Fitting a minibinder to an ASCH domain

How does a small helical protein grip a surface where oily rings sit beside lysines and arginines? It has to cover the rings without stranding a charge or a hydrogen-bonding group. That is the problem posed by this ASCH domain-containing protein from Bacteroidales.

Target: MTTQEKEKTVVITLAKKFFAKHISSGKNTNFRKHLEEGRKIHTIRSNYDMWSHDINKINNGGYVLSIRQWQDKPYRSRQEEIKRLSKVGYERITMEYNPDTKEIKAIINGRQYLDVRKIAENDGLRWEDFTDWFFGQGMKKTLFQGIIIHFTDFRYQR

Starting binder, 66 residues: MLSPALEREIRRLVEQADREGTGDSFMRLSDVLNRLKAAVEDVDAFHRRVDSLLDEFDLDDEMDFQ

Predicted structure:
Amino acid sequence: MTTQEKEKTVVITLAKKFFAKHISSGKNTNFRKHLEEGRKIHTIRSNYDMWSHDINKINNGGYVLSIRQWQDKPYRSRQEEIKRLSKVGYERITMEYNPDTKEIKAIINGRQYLDVRKIAENDGLRWEDFTDWFFGQGMKKTLFQGIIIHFTDFRYQR
Amino acid sequence: MLSPALEREIRRLVEQADREGTGDSFMRLSDVLNRLKAAVEDVDAFHRRVDSLLDEFDLDDEMDFQ
Repeated sequence: MTTQEKEKTVVITLAKKFFAKHISSGKNTNFRKHLEEGRKIHTIRSNYDMWSHDINKINNGGYVLSIRQWQDKPYRSRQEEIKRLSKVGYERITMEYNPDTKEIKAIINGRQYLDVRKIAENDGLRWEDFTDWFFGQGMKKTLFQGIIIHFTDFRYQR
Repeated sequence: MLSPALEREIRRLVEQADREGTGDSFMRLSDVLNRLKAAVEDVDAFHRRVDSLLDEFDLDDEMDFQ
């Protein structure tokens, strides 16, 4: 009798398009292309506790991060794995958006990071698409707290 | 298929995403759903239930961006 050990996965999906109320609604995010080119080196999510726990499982071995996109409509098609990582980093992030100045103040791992446009660039987004994604032109919210999920060894803080 | 407690939690997250209307709120919901999907036996039934909940809140088109 042969027993096969099954590789365990943690799944993360990347959007293919911008959502309906986004300033770039309906356009492709190009996240897959940007990921393959080494331009998108992280993604940013809100649930720090869930993600830090799952990432620790990956880095301790036995799990891999499966980066996926839906092949067609979500929940009515299959997901396609576009990249697989056995080592993933993370940093805590807080962003405050000022709707009057349209600027972001970013705190990463408890210290202010001044080059905030670099954060959008590394997330694979134009600045305006990044700010609208999180803050909706400033009228939906002004505070984001979450996690930077690093696909590479790059870190904002040392 | 979903327990009543789990269905209430998913419903709360859907309500929050509908209220906030930001990309990170939609992905927060997606992240929880991907985690739950890994634990279910009947993925097709799970997908149909999620689709039904999203439709109830008029979010199935908003979540289509993924």

Nothing here is measured: structures and binding outcomes are all computational predictions. Each candidate is built on the running best and compared with it. Edited residues are always the binder's, and the partners they touch are the target's.

Q: Does Asp24→Gln + Arg28→Met + Gln66→Glu improve predicted affinity? Asp24 rests on Phe134 and Phe144 and pairs with Lys141, Arg28 grazes Ser46, and the terminal Gln66 makes only glancing contacts.

A: No, predicted affinity is far poorer. Gln24 keeps the rings but loses the salt bridge, and Glu66 lands near the negative Asp72. Both changes in charge may hurt.

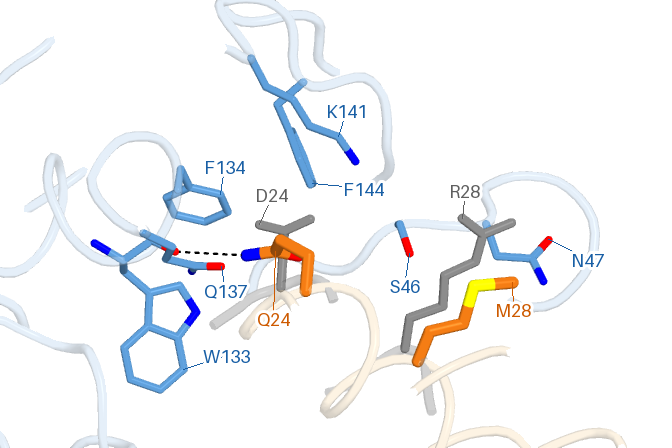
Asp24→Gln and Arg28→Met near target Ser46, Phe134 and Lys141, with old side chains gray, new ones orange and the target blue. Each close-up shows one of several predicted models, with close polar atoms joined by dashes; a bond that most other predictions lack is treated as absent in the text.

Q: Does Asn34→Asp + Lys37→Arg + Phe65→Lys outperform the running best? Asn34 hydrogen-bonds to Thr13 and Gln79, Lys37 brushes Trp70 and Gln79, and Phe65 nestles among Ala15, Phe18, Phe19 and Trp133.

A: No, they are predicted to perform alike. Asp34 still bonds to Thr13, while Arg37 leans on Trp70 and bonds to Gln79, perhaps offsetting the packing that Lys65 gives up.

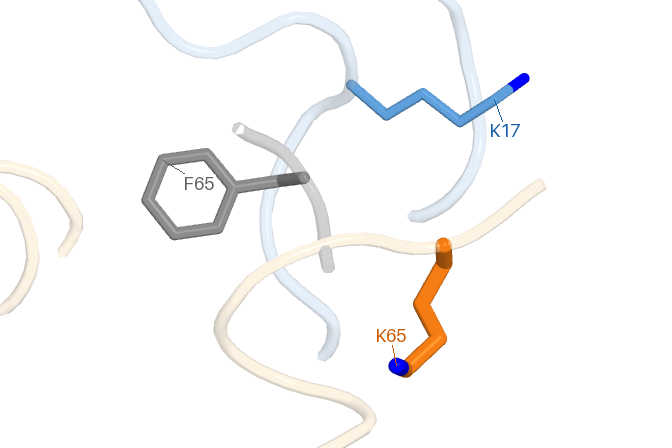
Phe65→Lys by target Lys17, with the old binder laid onto the new pose.

Q: Would Glu20→Asn + Asp24→Pro + Phe26→Thr make binding worse or better? Glu20 and Asp24 both pair with Lys141, and Phe26 sits against Phe19.

A: Much worse, in prediction, with no reliable placement on the target. Lys141 loses both acidic partners, and proline may distort the binder's second helix.

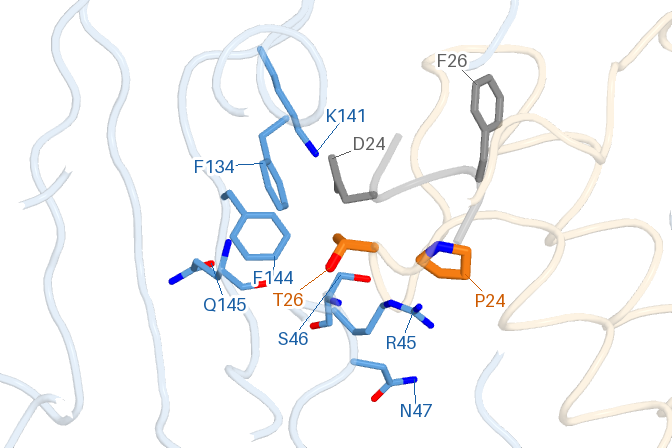
Asp24→Pro and Phe26→Thr overlaid on the earlier pose, near target Phe134, Lys141 and Phe144.

Q: Is Gly23→Trp + Asp31→Tyr + Arg35→Ile affinity-enhancing, reducing or neutral? Gly23 makes a backbone hydrogen bond with Trp133, Asp31 engages Arg45 and Trp51, and Arg35 lies on Met50 and pairs with Asp54.

A: Strongly reducing, by prediction, and the binding mode is uncertain. Hydrophobic side chains cannot replace those salt bridges, and tryptophan may be too bulky here.

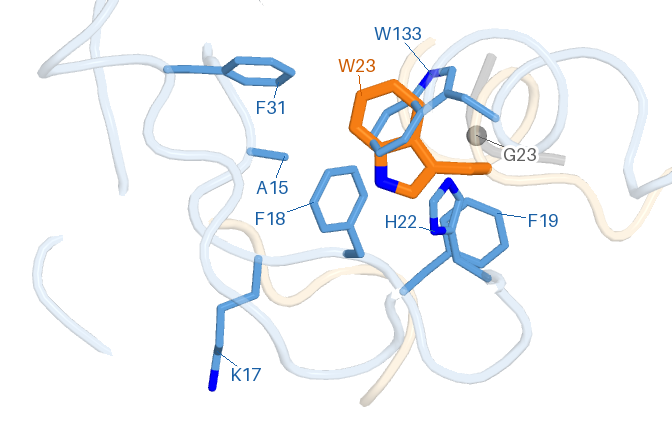
Gly23→Trp overlaid on the earlier pose, near target Phe19 and Trp133.

Q: Before I order Thr22→Glu + Asp24→Ser + His47→Phe, does it hurt binding? Thr22 touches Phe134, Lys140 and Lys141, Asp24 pairs with Lys141, and His47 meets Trp70 and Tyr75.

A: Yes, predicted binding suffers badly, and no convincing complex forms. Losing Asp24 is again a suspect, though never tested alone.

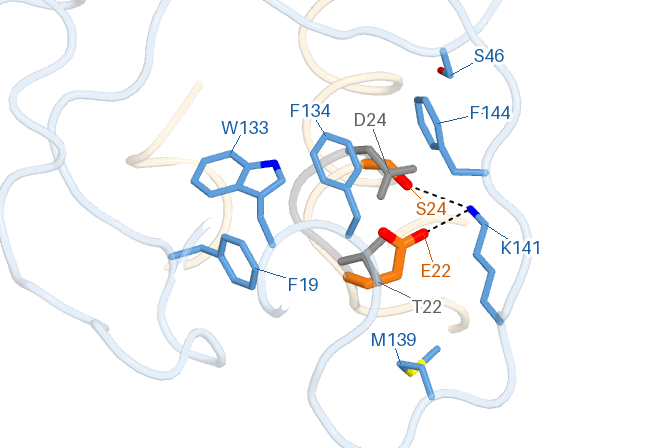
Thr22→Glu and Asp24→Ser near target Phe134, Lys141 and Phe144.

Q: Does Asp18→Ala + Asn34→Asp + Gln66→Phe raise affinity? Asp18 has no lasting partner, Asn34 bonds to Thr13 and Gln79, and Gln66 skims Ala15 and its neighbours.

A: Yes, predicted affinity is better, and all three edits carry forward into the running best. Asp34 holds Thr13, and Phe66 settles against Ala15 and Phe19. Covering that oily patch plausibly helps, but the edits share the credit.

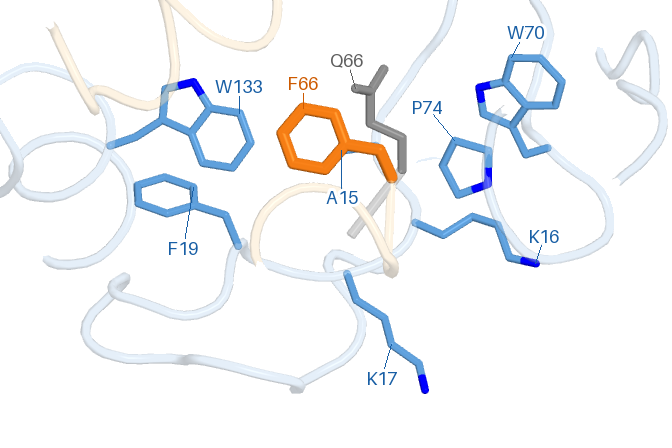
Gln66→Phe near target Ala15 and Phe19.

Q: Does Asp51→Glu + Asp61→Glu + Phe66→Val outperform the running best? Asp51 rests on Arg76, Asp61 grazes Ala20, and Phe66 covers Ala15 and Phe19.

A: No, modelled binding is about equal, so the edits are dropped. Glu51 forms a salt bridge with Arg76 and Val66 a backbone bond with Lys16, possibly making up for the missing ring.

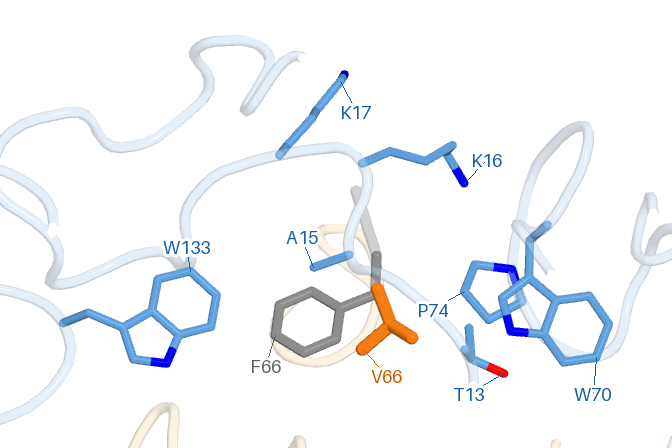
Phe66→Val near target Ala15 and Lys16.

Q: Would Gly23→Ala + Asp34→Leu + His47→Asp weaken or strengthen binding? Gly23 bonds to Trp133's backbone, Asp34 to Thr13, and His47 lies against Trp70 and Tyr75.

A: Weaken it, the prediction says. Ala23 adds packing on Phe19 and Trp133, but Leu34 trades Thr13 for Trp70 and Tyr75, and Asp47 leaves those rings for Arg76. The lost hydrogen bond is one likely cost.

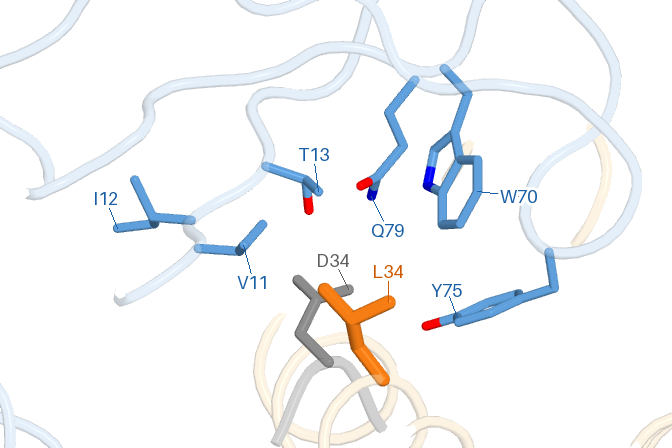
Asp34→Leu near target Thr13, Trp70 and Tyr75.

Q: How would you categorise Phe26→Ile + Asp31→His + Phe65→Trp? Phe26 touches Phe19, Asp31 holds Arg45 and Trp51, and Phe65 now rests on Lys17.

A: Sharply affinity-reducing in the model, with no dependable pose. Histidine cannot offer Arg45 a negative charge, though either ring edit could also matter.

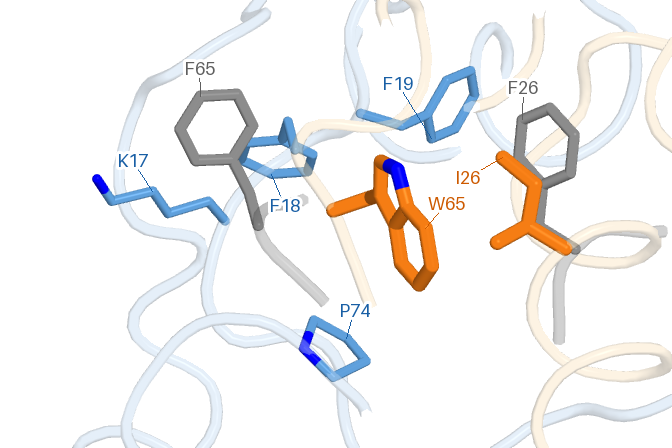
Phe65→Trp and Phe26→Ile near target Lys17 and Phe19.

Q: Before I order Asp64→Val + Phe65→Asp + Phe66→Trp, will binding suffer? Asp64 pairs with Lys73, Phe65 touches Lys17, and Phe66 covers Ala15 and Phe19.

A: Yes, it is predicted to suffer. Val64 loses contact, Asp65 only skims the target, and Trp66 leaves Phe19 for Pro74 and Tyr75. Without its salt bridge, the tail is probably less well anchored.

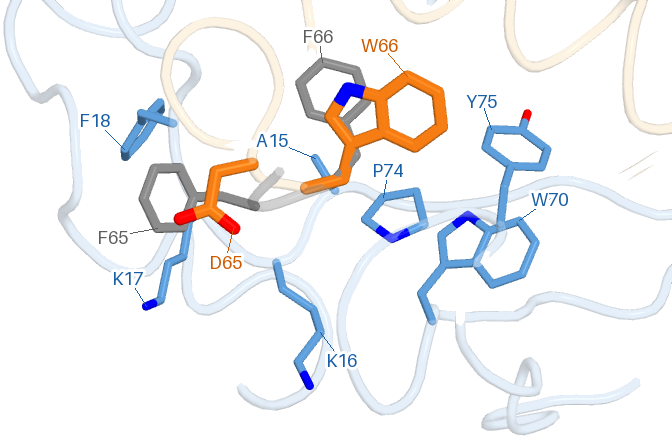
Phe66→Trp and Phe65→Asp near target Lys17, Pro74 and Tyr75.

Q: Does Met27→Arg + Phe65→Gln + Phe66→Met give better affinity? Met27 lies against Arg45 and Trp133, while the phenylalanines touch Lys17, Ala15 and Phe19.

A: No, computed affinity is far poorer, and the binder shifts. Arg27 bonds to Thr13's backbone but sits beside Arg45, where repulsion is likely. Met66 moves to Pro74 and Tyr75.

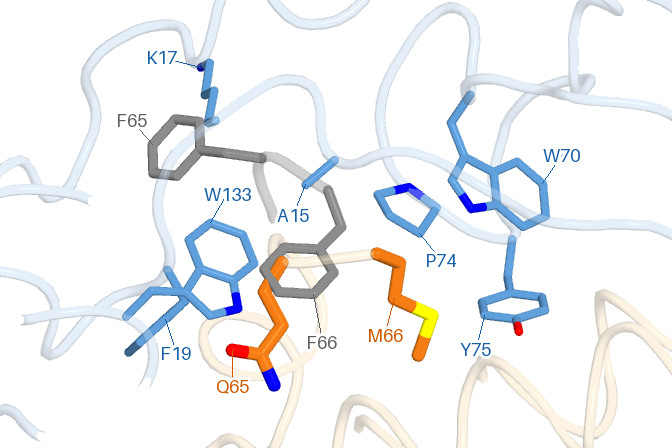
Phe66→Met and Phe65→Gln near target Phe19, Pro74 and Tyr75.

Q: Does Glu20→Gln + Leu33→Glu + Leu54→Arg beat the running best? Glu20 now contacts Met139, and both leucines press on Tyr75.

A: No, it is predicted to underperform severely, with no trustworthy docking. Charged side chains probably make a poor seat for the tyrosine ring.

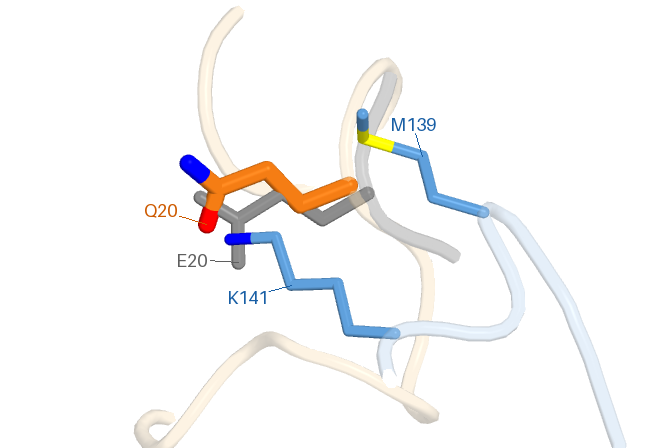
Glu20→Gln overlaid on the earlier pose, near target Met139 and Lys141.

Q: Would Asp34→Ile + Arg35→Ala + Met63→Pro make binding worse or better? Asp34 bonds to Thr13, Arg35 spans Met50 and Asp54, and Met63 brushes Pro74.

A: Far worse, as modelled. Ile34 touches Val11 and Thr13 without a hydrogen bond, and Ala35 reaches nothing steadily. Losing these adjacent polar anchors is a likely cause.

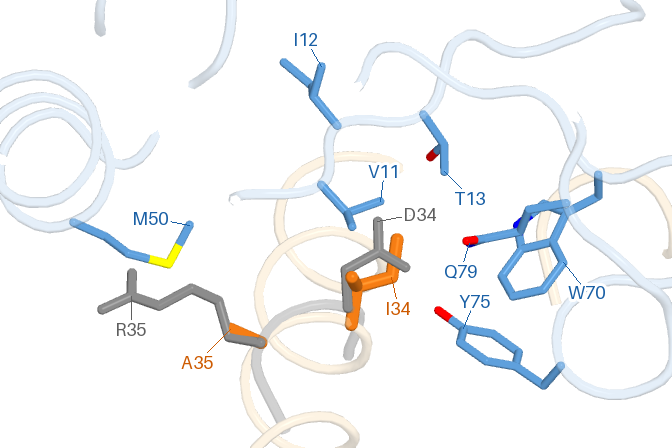
Asp34→Ile and Arg35→Ala near target Val11, Thr13 and Met50.

Q: Is Met27→Glu + Arg35→His + Phe66→Gln enhancing, reducing or neutral? Met27 touches Arg45 and Trp133, Arg35 pairs with Asp54, and Phe66 covers Ala15 and Phe19.

A: Heavily reducing, by prediction. Glu27 gains a salt bridge to Arg45 and a hydrogen bond to Trp133, but His35 loses Asp54 and Gln66 drifts to Asp72 and Lys73. The new bonds may not repay those losses or the cost of burying a charge.

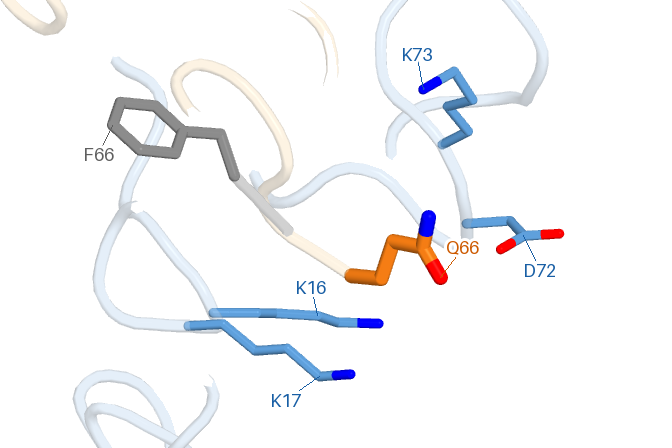
Phe66→Gln near target Asp72 and Lys73, with the old binder laid onto the new pose.

Q: Before I order Gly23→Ile + His47→Asn + Asp60→Gln, does it hurt binding? Gly23 bonds to Trp133's backbone, His47 meets Trp70 and Tyr75, and Asp60 has no steady partner.

A: No, it is predicted to help, and this becomes the running best. The binder shifts, Ile23 packs against Phe19 and Met139, Asn47 keeps both rings, and Gln60 grazes Arg76. Added hydrophobic contact may explain the gain, though no edit is isolated.

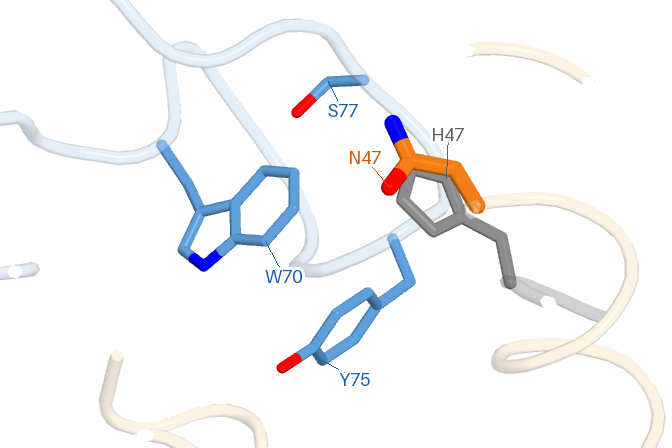
His47→Asn near target Trp70 and Tyr75.

Q: Does Asp34→Ile + Asn47→Asp + Phe66→Gln improve affinity? Asp34 now bonds to Thr13's side chain and backbone, Asn47 touches Trp70 and Tyr75, and Phe66 contacts Ala15 and Lys16.

A: No, expected affinity is far poorer. Ile34 packs without hydrogen bonding, Asp47 loses Trp70, and Gln66 moves to Trp70 and Pro74. Polarity seems mismatched to the surroundings at each position.

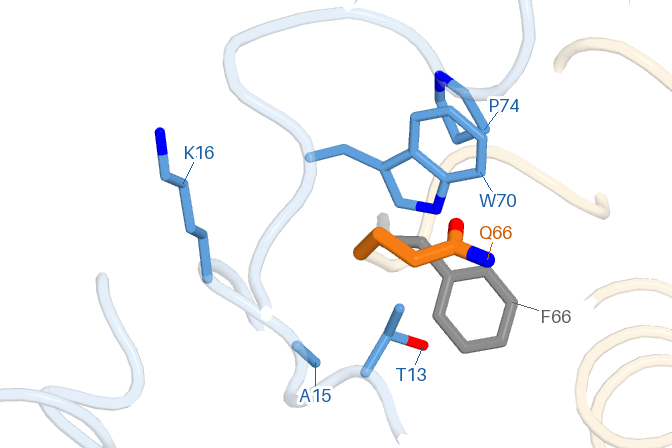
Phe66→Gln near target Ala15, Trp70 and Pro74.

The best design overall carries Asp18→Ala + Gly23→Ile + Asn34→Asp + His47→Asn + Asp60→Gln + Gln66→Phe. It is predicted to bind better than the start, with a confidently modelled interface.

Final binder: MLSPALEREIRRLVEQAAREGTIDSFMRLSDVLDRLKAAVEDVDAFNRRVDSLLDEFDLQDEMDFF

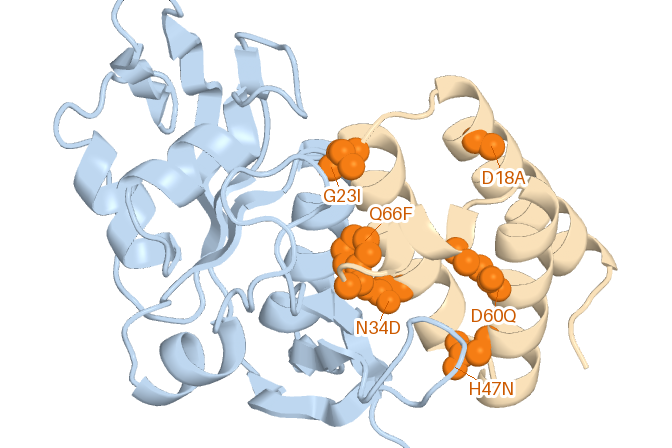
The final complex, with the target pale blue, the binder pale orange and side chains changed from the start as orange spheres.

So what does this target want? Because edits come in groups, each preference is an inference. The predictions favor polar anchors along the binder's second helix: Asp24 for the target's Lys141, Asp31 for Arg45 and Trp51, a small hydrogen-bonding residue at 34 for Thr13, and Arg35 for Asp54. Further along, binder Asp51 and Asp64 meet target Arg76 and Lys73.

They also favor hydrophobic cover: binder Ile23 and Met27 on the target's Phe19, Leu33, Val50 and Leu54 around Tyr75, and phenylalanine or perhaps valine at 66 near Ala15. Binder position 47 suits histidine or asparagine. Avoid removing the anchors, putting leucine or isoleucine at 34, or placing charges at 27, 33, 47 or 54.